Side-chain substitutions in a minibinder against a nucleotidyltransferase domain protein

The target was a polymerase beta nucleotidyltransferase domain-containing protein from the Patescibacteria group, or possibly one domain of it: MTDINQIVKNLKKYKPEKIILFGSHAWGKPNASSDVDILVVKKSKLSRRIRTAQAEKFLGALPYPVDVFVYTPGEIERRKELGDFFINLILKKGQVIYERR

The starting design was a 69-residue minibinder: PSRAELQRRLAAVERAFEAVTNAFKALRKAIENSGSRGERAELGRRYQIALGQLQSLQSQIEDLKRQLA

Modelled complex:
Amino acid sequence: MTDINQIVKNLKKYKPEKIILFGSHAWGKPNASSDVDILVVKKSKLSRRIRTAQAEKFLGALPYPVDVFVYTPGEIERRKELGDFFINLILKKGQVIYERR
Amino acid sequence: PSRAELQRRLAAVERAFEAVTNAFKALRKAIENSGSRGERAELGRRYQIALGQLQSLQSQIEDLKRQLA
């Protein structure tokens, strides 16, 4: 969990609404090659590709692989309405590691 | 089936779910980085297959957990 705190510290500078840990580090048994999987909820008018590049820039160089996906609040709501299994699983079983008030 | 057998089945399905999840994440990133319409269409087909696999595996996990409850 120490590495999770550094991720939050770095990404708070990006000013996200919420950061959710998912995958093996949240609901599985991580091994030495497991990515740290995070979903970042960020208000933005930029494309998802550009948002992801921004988040990766703020994360910086870390001694372990971090896999980041950046969605807007509107995109999250739309994925929920569409029944997107992956997004719904993250929201249901993911660990919120940061949330702006 | 015995409790031990159900637990073995659950572990196997959870491993499969993790493996498909990793493939699914790679597909999402590849689609985001794709430049050609043909490549995006092929990746989209693979994405839909992986999504169906995740749904099936999660349903199996939930069913096995219900039996073990």

The site on the target combined a hydrophobic surface, formed by Phe69, Phe85, Phe86 and Leu89, with charged groups that included the strand residues Asp37 and Asp67, the loop residue Asp84 and the helical residue Arg48. Helix 1 of the starting binder supplied most of the interface, while helix 2 lay against target Phe85. All structures and changes in binding were computed by a predictive model, and none was measured experimentally. Each variant carried one mutation and was compared with the incumbent, the best design up to that point.

Leu54Arg, in binder helix 2, underperformed the starting design in silico. The leucine had rested against target Phe85, and with arginine the binder could not be placed reliably. A charged group probably suited this hydrophobic surface poorly, although no dependable structure was available to confirm that.

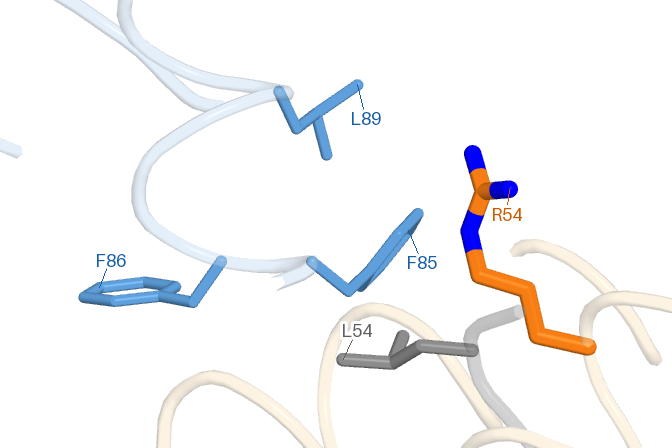
Leu54Arg is shown with the old side chain in gray, the new one in orange, and target Phe85, Phe86 and Leu89 in blue. In every panel, a dashed line is a polar contact in that particular model; the text follows the consensus of the predictions, so the two can differ.

Lys25Arg, in helix 1, was predicted to weaken binding. The lysine had formed salt bridges with target Asp37 and Asp67 while lying against Phe69, whereas the variant had no well-defined binding mode. Because the charge was conserved, the bulk or shape of the guanidinium group was the likelier cause.

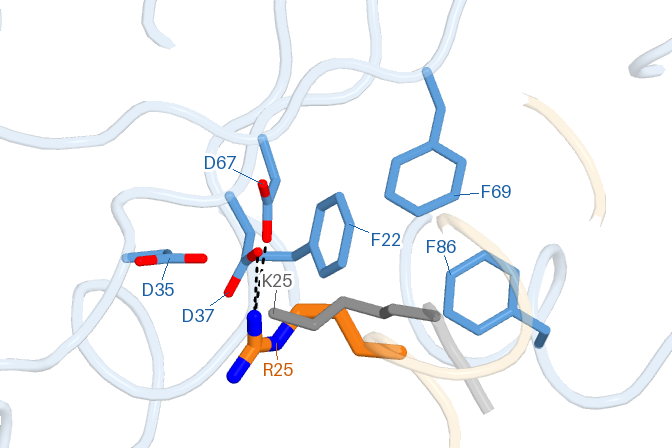
Lys25Arg is shown with target Asp37, Asp67, Phe69 and nearby residues.

Lys25Asn was level with the starting design by the score. Asparagine gave up the salt bridges but hydrogen-bonded to target Asp37 and stayed against Phe69. Elsewhere, binder Glu32 gained a hydrogen bond to target Thr52, and binder Leu54 reached target Phe86. These gains may have offset the lost charge pairing. Lysine was retained.

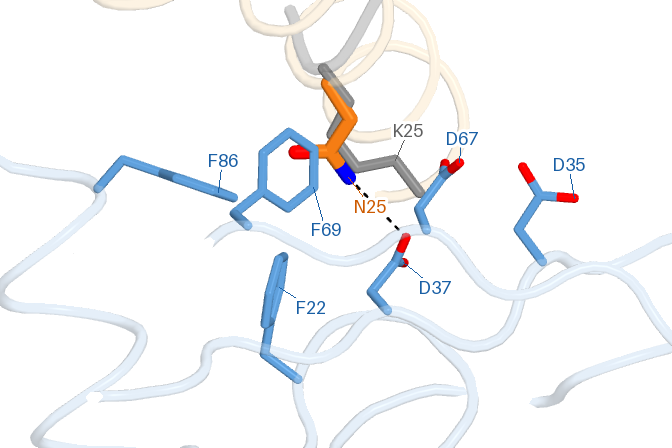
Lys25Asn appears among target residues including Asp37, Asp67 and Phe69.

With Phe17Val, in helix 1, the modelled interface deteriorated. The phenylalanine ring had contacted target Leu89, and without it the position of the binder became uncertain. Valine is also hydrophobic, but it was presumably too short to span the same gap.

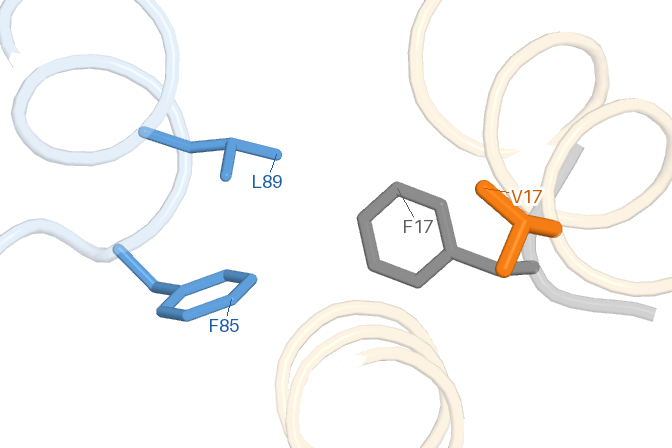
Phe17Val is drawn beside target Phe85 and Leu89.

Phe24Ile, also in helix 1, outperformed the starting design in silico by a wide margin and became the incumbent. Both side chains contacted target Phe86, and the new interactions arose on helix 2, where binder Tyr47 hydrogen-bonded to target Asp84 and binder Leu51 met target Phe86. The smaller isoleucine may have preserved the hydrophobic contact while leaving room for both helices to settle around that ring.

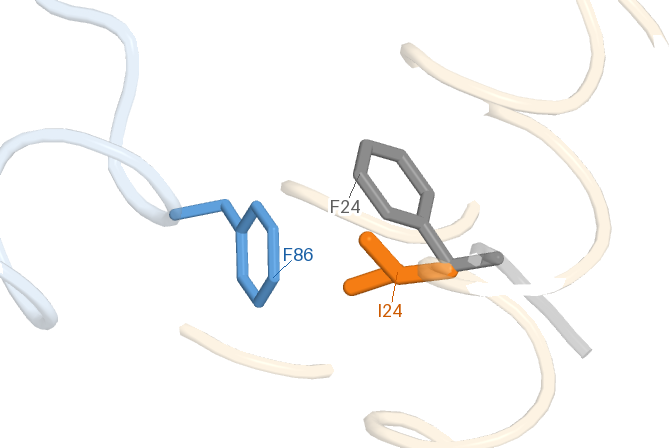
Phe24Ile is shown next to target Phe86.

Gln58Tyr, in helix 2, was predicted to strengthen binding and was carried forward with Ile24. Glutamine had touched only target Phe85, whereas tyrosine extended across both Phe85 and Leu89. Binder Leu54 also gained contact with target Phe86. A broad aromatic ring plausibly covered this nonpolar stretch of target helix better than a flexible amide did.

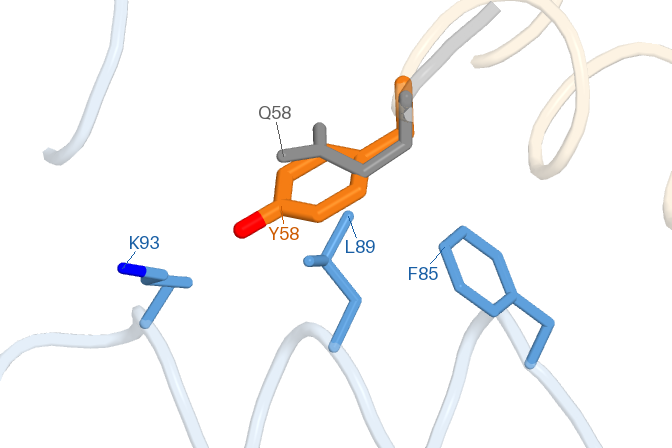
Gln58Tyr is drawn with target Phe85, Leu89 and Lys93.

The modelled interface improved with Arg28Ile, in helix 1, which joined Ile24 and Tyr58 in the incumbent. In the starting design, this arginine had formed a salt bridge with target Asp84 and a hydrogen bond to Tyr71, and had touched Phe69 and Phe86. In the design carrying Ile24 and Tyr58, it kept only the Phe69 contact and sat close to the like charges of target Arg48 and Arg79.

Isoleucine fitted against both target Phe69 and Phe86, and binder Glu32 and Asn33 came into contact with target Arg49. Relief of charge repulsion and better hydrophobic packing probably both contributed, but this variant could not separate them.

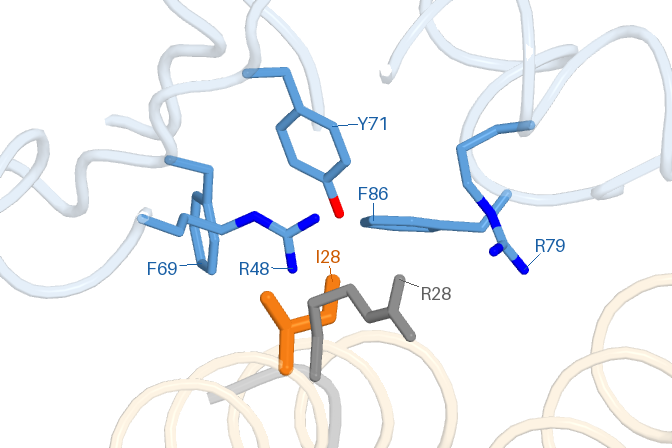
Arg28Ile is shown with target Arg48, Phe69, Tyr71, Arg79 and Phe86.

Glu32Thr, in helix 1, left predicted binding essentially unchanged and was not adopted. Threonine remained against target Arg48 and Arg49 but lacked the glutamate's hydrogen bond to Thr52. Binder Lys25 gained a salt bridge with target Asp35, while binder Lys29 lost a hydrogen bond to the backbone of target Val68. The gains and losses may have cancelled.

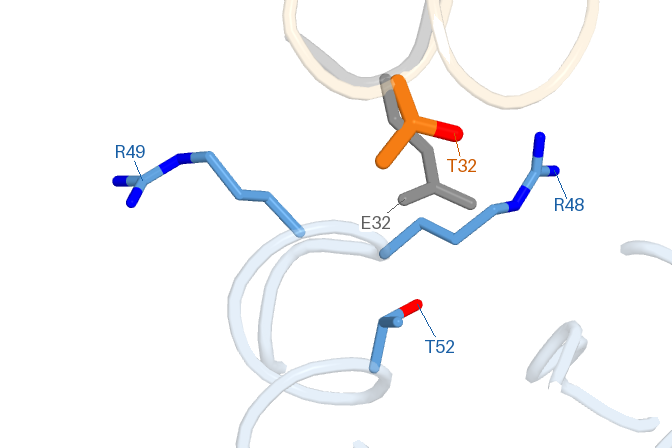
Glu32Thr appears beside target Arg48, Arg49 and Thr52.

Glu32Gln matched the incumbent in silico without displacing it. Glutamine preserved the contacts with target Arg48 and Arg49 and the hydrogen bond to Thr52, and binder Lys25 additionally touched target Phe22. Together with the threonine variant, this suggested that position 32 did not need a negative charge, despite the neighbouring arginines.

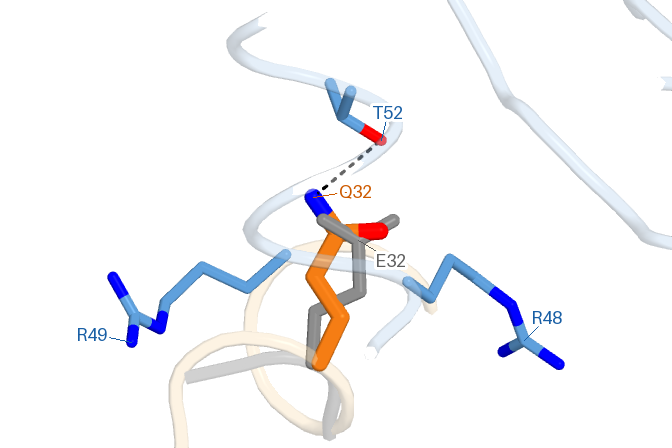
Glu32Gln is drawn with target Arg48, Arg49 and Thr52.

Gln55Ile, in helix 2, made no appreciable difference by the score. Isoleucine lay against target Phe85, as glutamine had, and its greater hydrophobicity brought no new partner. The incumbent kept glutamine.

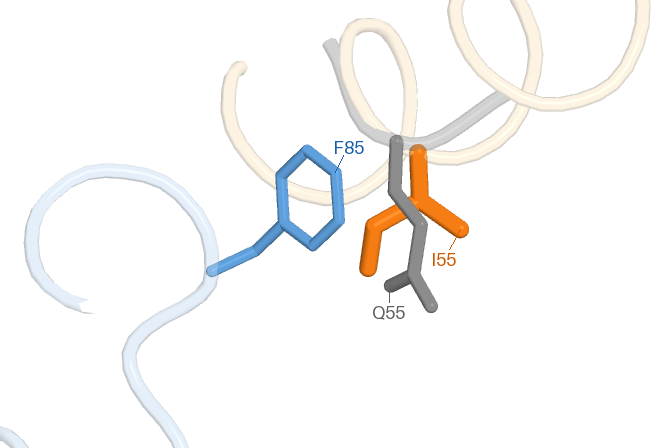
Gln55Ile is shown next to target Phe85.

The modelled interface also held steady with Gln55Trp, which was set aside. Even the large indole ring reached only target Phe85. Since amide, aliphatic and aromatic side chains performed alike, position 55 appeared to be a permissive one, where extra nonpolar surface added little.

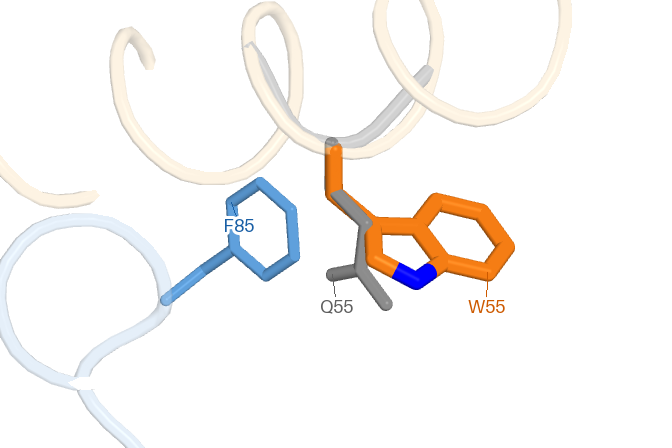
Gln55Trp appears alongside target Phe85.

Asn33Asp, in helix 1, was predicted neither to strengthen nor to weaken binding, and asparagine stayed. The asparagine had rested against target Arg49, whereas aspartate only grazed it. A carboxylate can pair with arginine, but no salt bridge formed in the model, which may explain why the added charge brought no benefit.

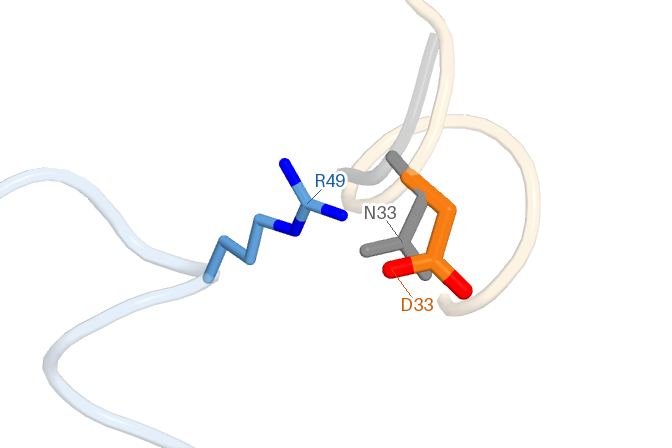
Asn33Asp is drawn beside target Arg49.

Lys29Asn, in binder helix 1, performed on a par with the incumbent in silico and was not kept. The lysine had formed a salt bridge with target Asp67, hydrogen-bonded to the Val68 backbone and lain along Phe69. Asparagine retained only a marginal contact with Phe69, and binder Asn33 parted from target Arg49. The contacts did not explain why these losses were tolerated.

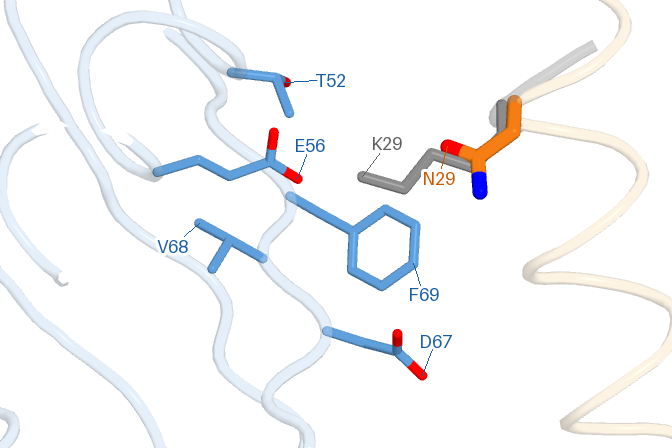
Binder Lys29Asn is shown with target Thr52, Glu56, Asp67, Val68 and Phe69.

Glu14Ala, in helix 1, was neutral by the score, leaving the incumbent in place. Neither glutamate nor alanine made a persistent contact with the target, consistent with a position outside the main interface.

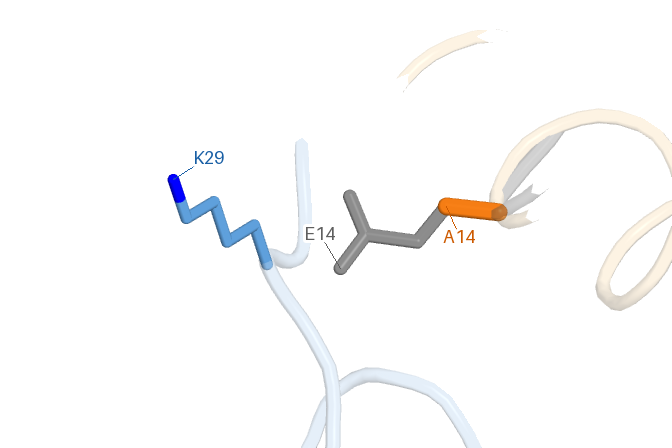
Glu14Ala is drawn with Lys29 of the target.

Lys25His was inferior to the incumbent by the score. Histidine touched target Phe22, Asp37, Phe69 and Phe86 but lost the salt bridges to Asp37 and Asp67. The hydrogen bond from binder Glu32 to target Thr52 also disappeared, as did the contact between binder Asn33 and target Arg49. Charge alone was an unlikely explanation, because in the starting design neutral asparagine had been tolerated and cationic arginine had not. This acidic site may instead accept a slender or small polar side chain more readily than a bulky, planar one.

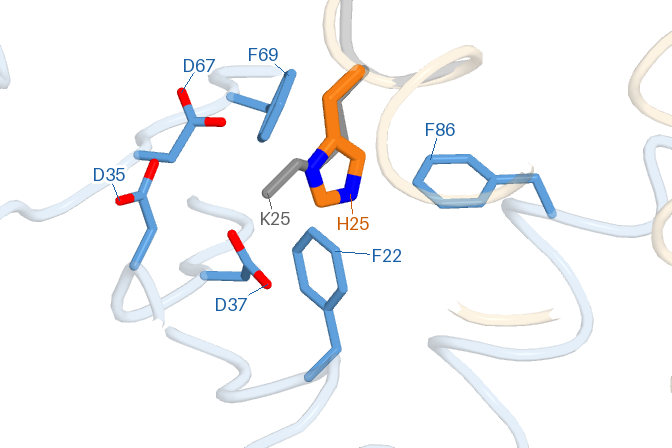
Lys25His appears with target Phe22, Asp35, Asp37, Asp67, Phe69 and Phe86.

Predicted binding was about the same with Leu51Val, in helix 2, and leucine was retained. Leucine had contacted target Asp84 and Phe86, while valine contacted Phe85 and Phe86. Binder Glu14 also formed a salt bridge with the target's own Lys29. Either aliphatic residue seemed sufficient to maintain the packing at target Phe86.

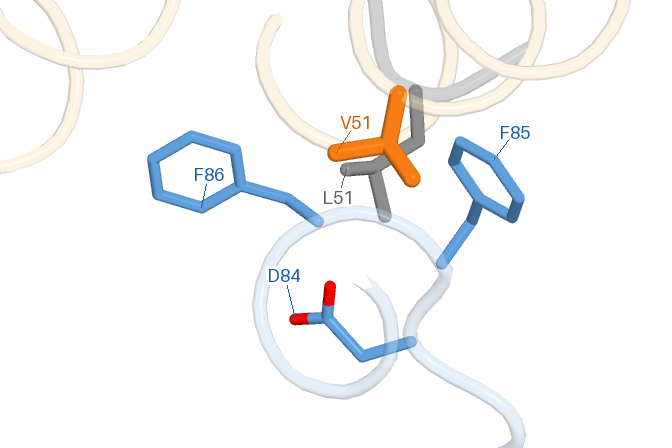
Leu51Val is shown beside target Asp84, Phe85 and Phe86.

Lys29Trp in the binder neither outperformed nor underperformed the incumbent in silico and was not carried forward. Tryptophan found no stable partner, so the lysine's interactions with target Asp67, Val68 and Phe69 were lost, along with the hydrogen bond from binder Glu32 to target Thr52. As with asparagine, the result implied that a well-connected lysine could contribute less than its contacts suggested.

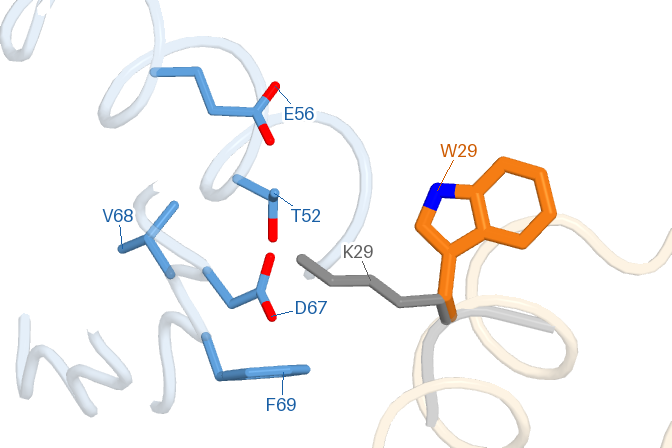
Binder Lys29Trp is drawn with target Thr52, Glu56, Asp67, Val68 and Phe69.

Tyr58Val was comparable to the incumbent by the score, and tyrosine remained. Valine kept the contact with target Phe85 but did not reach Leu89, while binder Phe17 gained a contact with target Trp27. The earlier advantage of tyrosine over glutamine may therefore have reflected nonpolar character beside Phe85 more than aromaticity or reach, although the new Phe17 contact could have compensated.

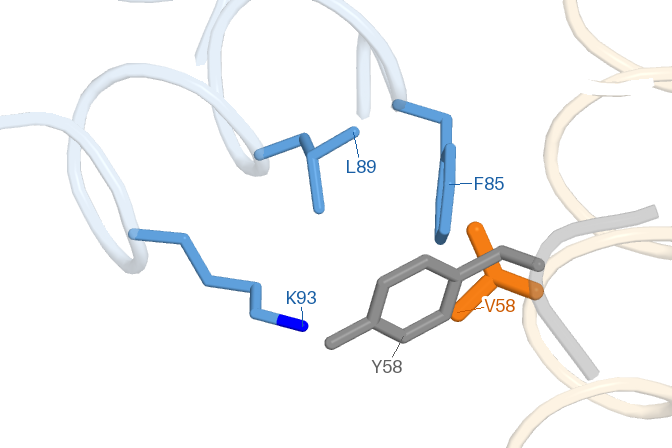
Tyr58Val appears with target Phe85, Leu89 and Lys93.

The best design overall combined Phe24Ile, Arg28Ile and Gln58Tyr, had a confidently modelled interface, and far outperformed the starting design in silico: PSRAELQRRLAAVERAFEAVTNAIKALIKAIENSGSRGERAELGRRYQIALGQLQSLYSQIEDLKRQLA

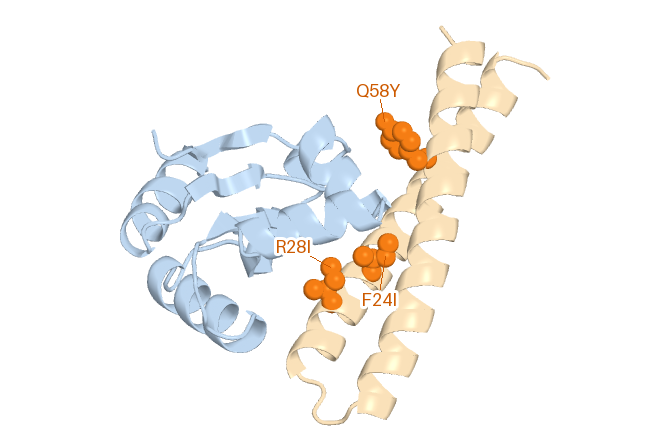
The final complex is shown with the target in pale blue, the binder in pale orange, and the side chains that differ from the start as orange spheres.

Taken together, the predictions favored a binder that covered target Phe69, Phe85, Phe86 and Leu89 with hydrophobic side chains of suitable size. On binder helix 1, this meant isoleucine at position 24 against Phe86, isoleucine at 28 against Phe69 and Phe86, and a large residue such as phenylalanine at 17 against Leu89. On helix 2, it meant leucine at 54, leucine or valine at 51, and tyrosine or valine at 58. Binder Tyr47 added a hydrogen bond to target Asp84, although its contribution was not tested separately. Position 25, facing the target's aspartates, was best kept as lysine, with asparagine an equal alternative in the starting design.

The predictions disfavored arginine or histidine at binder position 25, arginine at 54 beside the aromatic surface, and arginine at 28 near the target's own arginines. They also disfavored the bulk of phenylalanine at 24 and the short reach of valine at 17. Binder positions 14, 29, 32, 33 and 55 tolerated every substitution tried, and none of those changes brought a predicted gain in binding.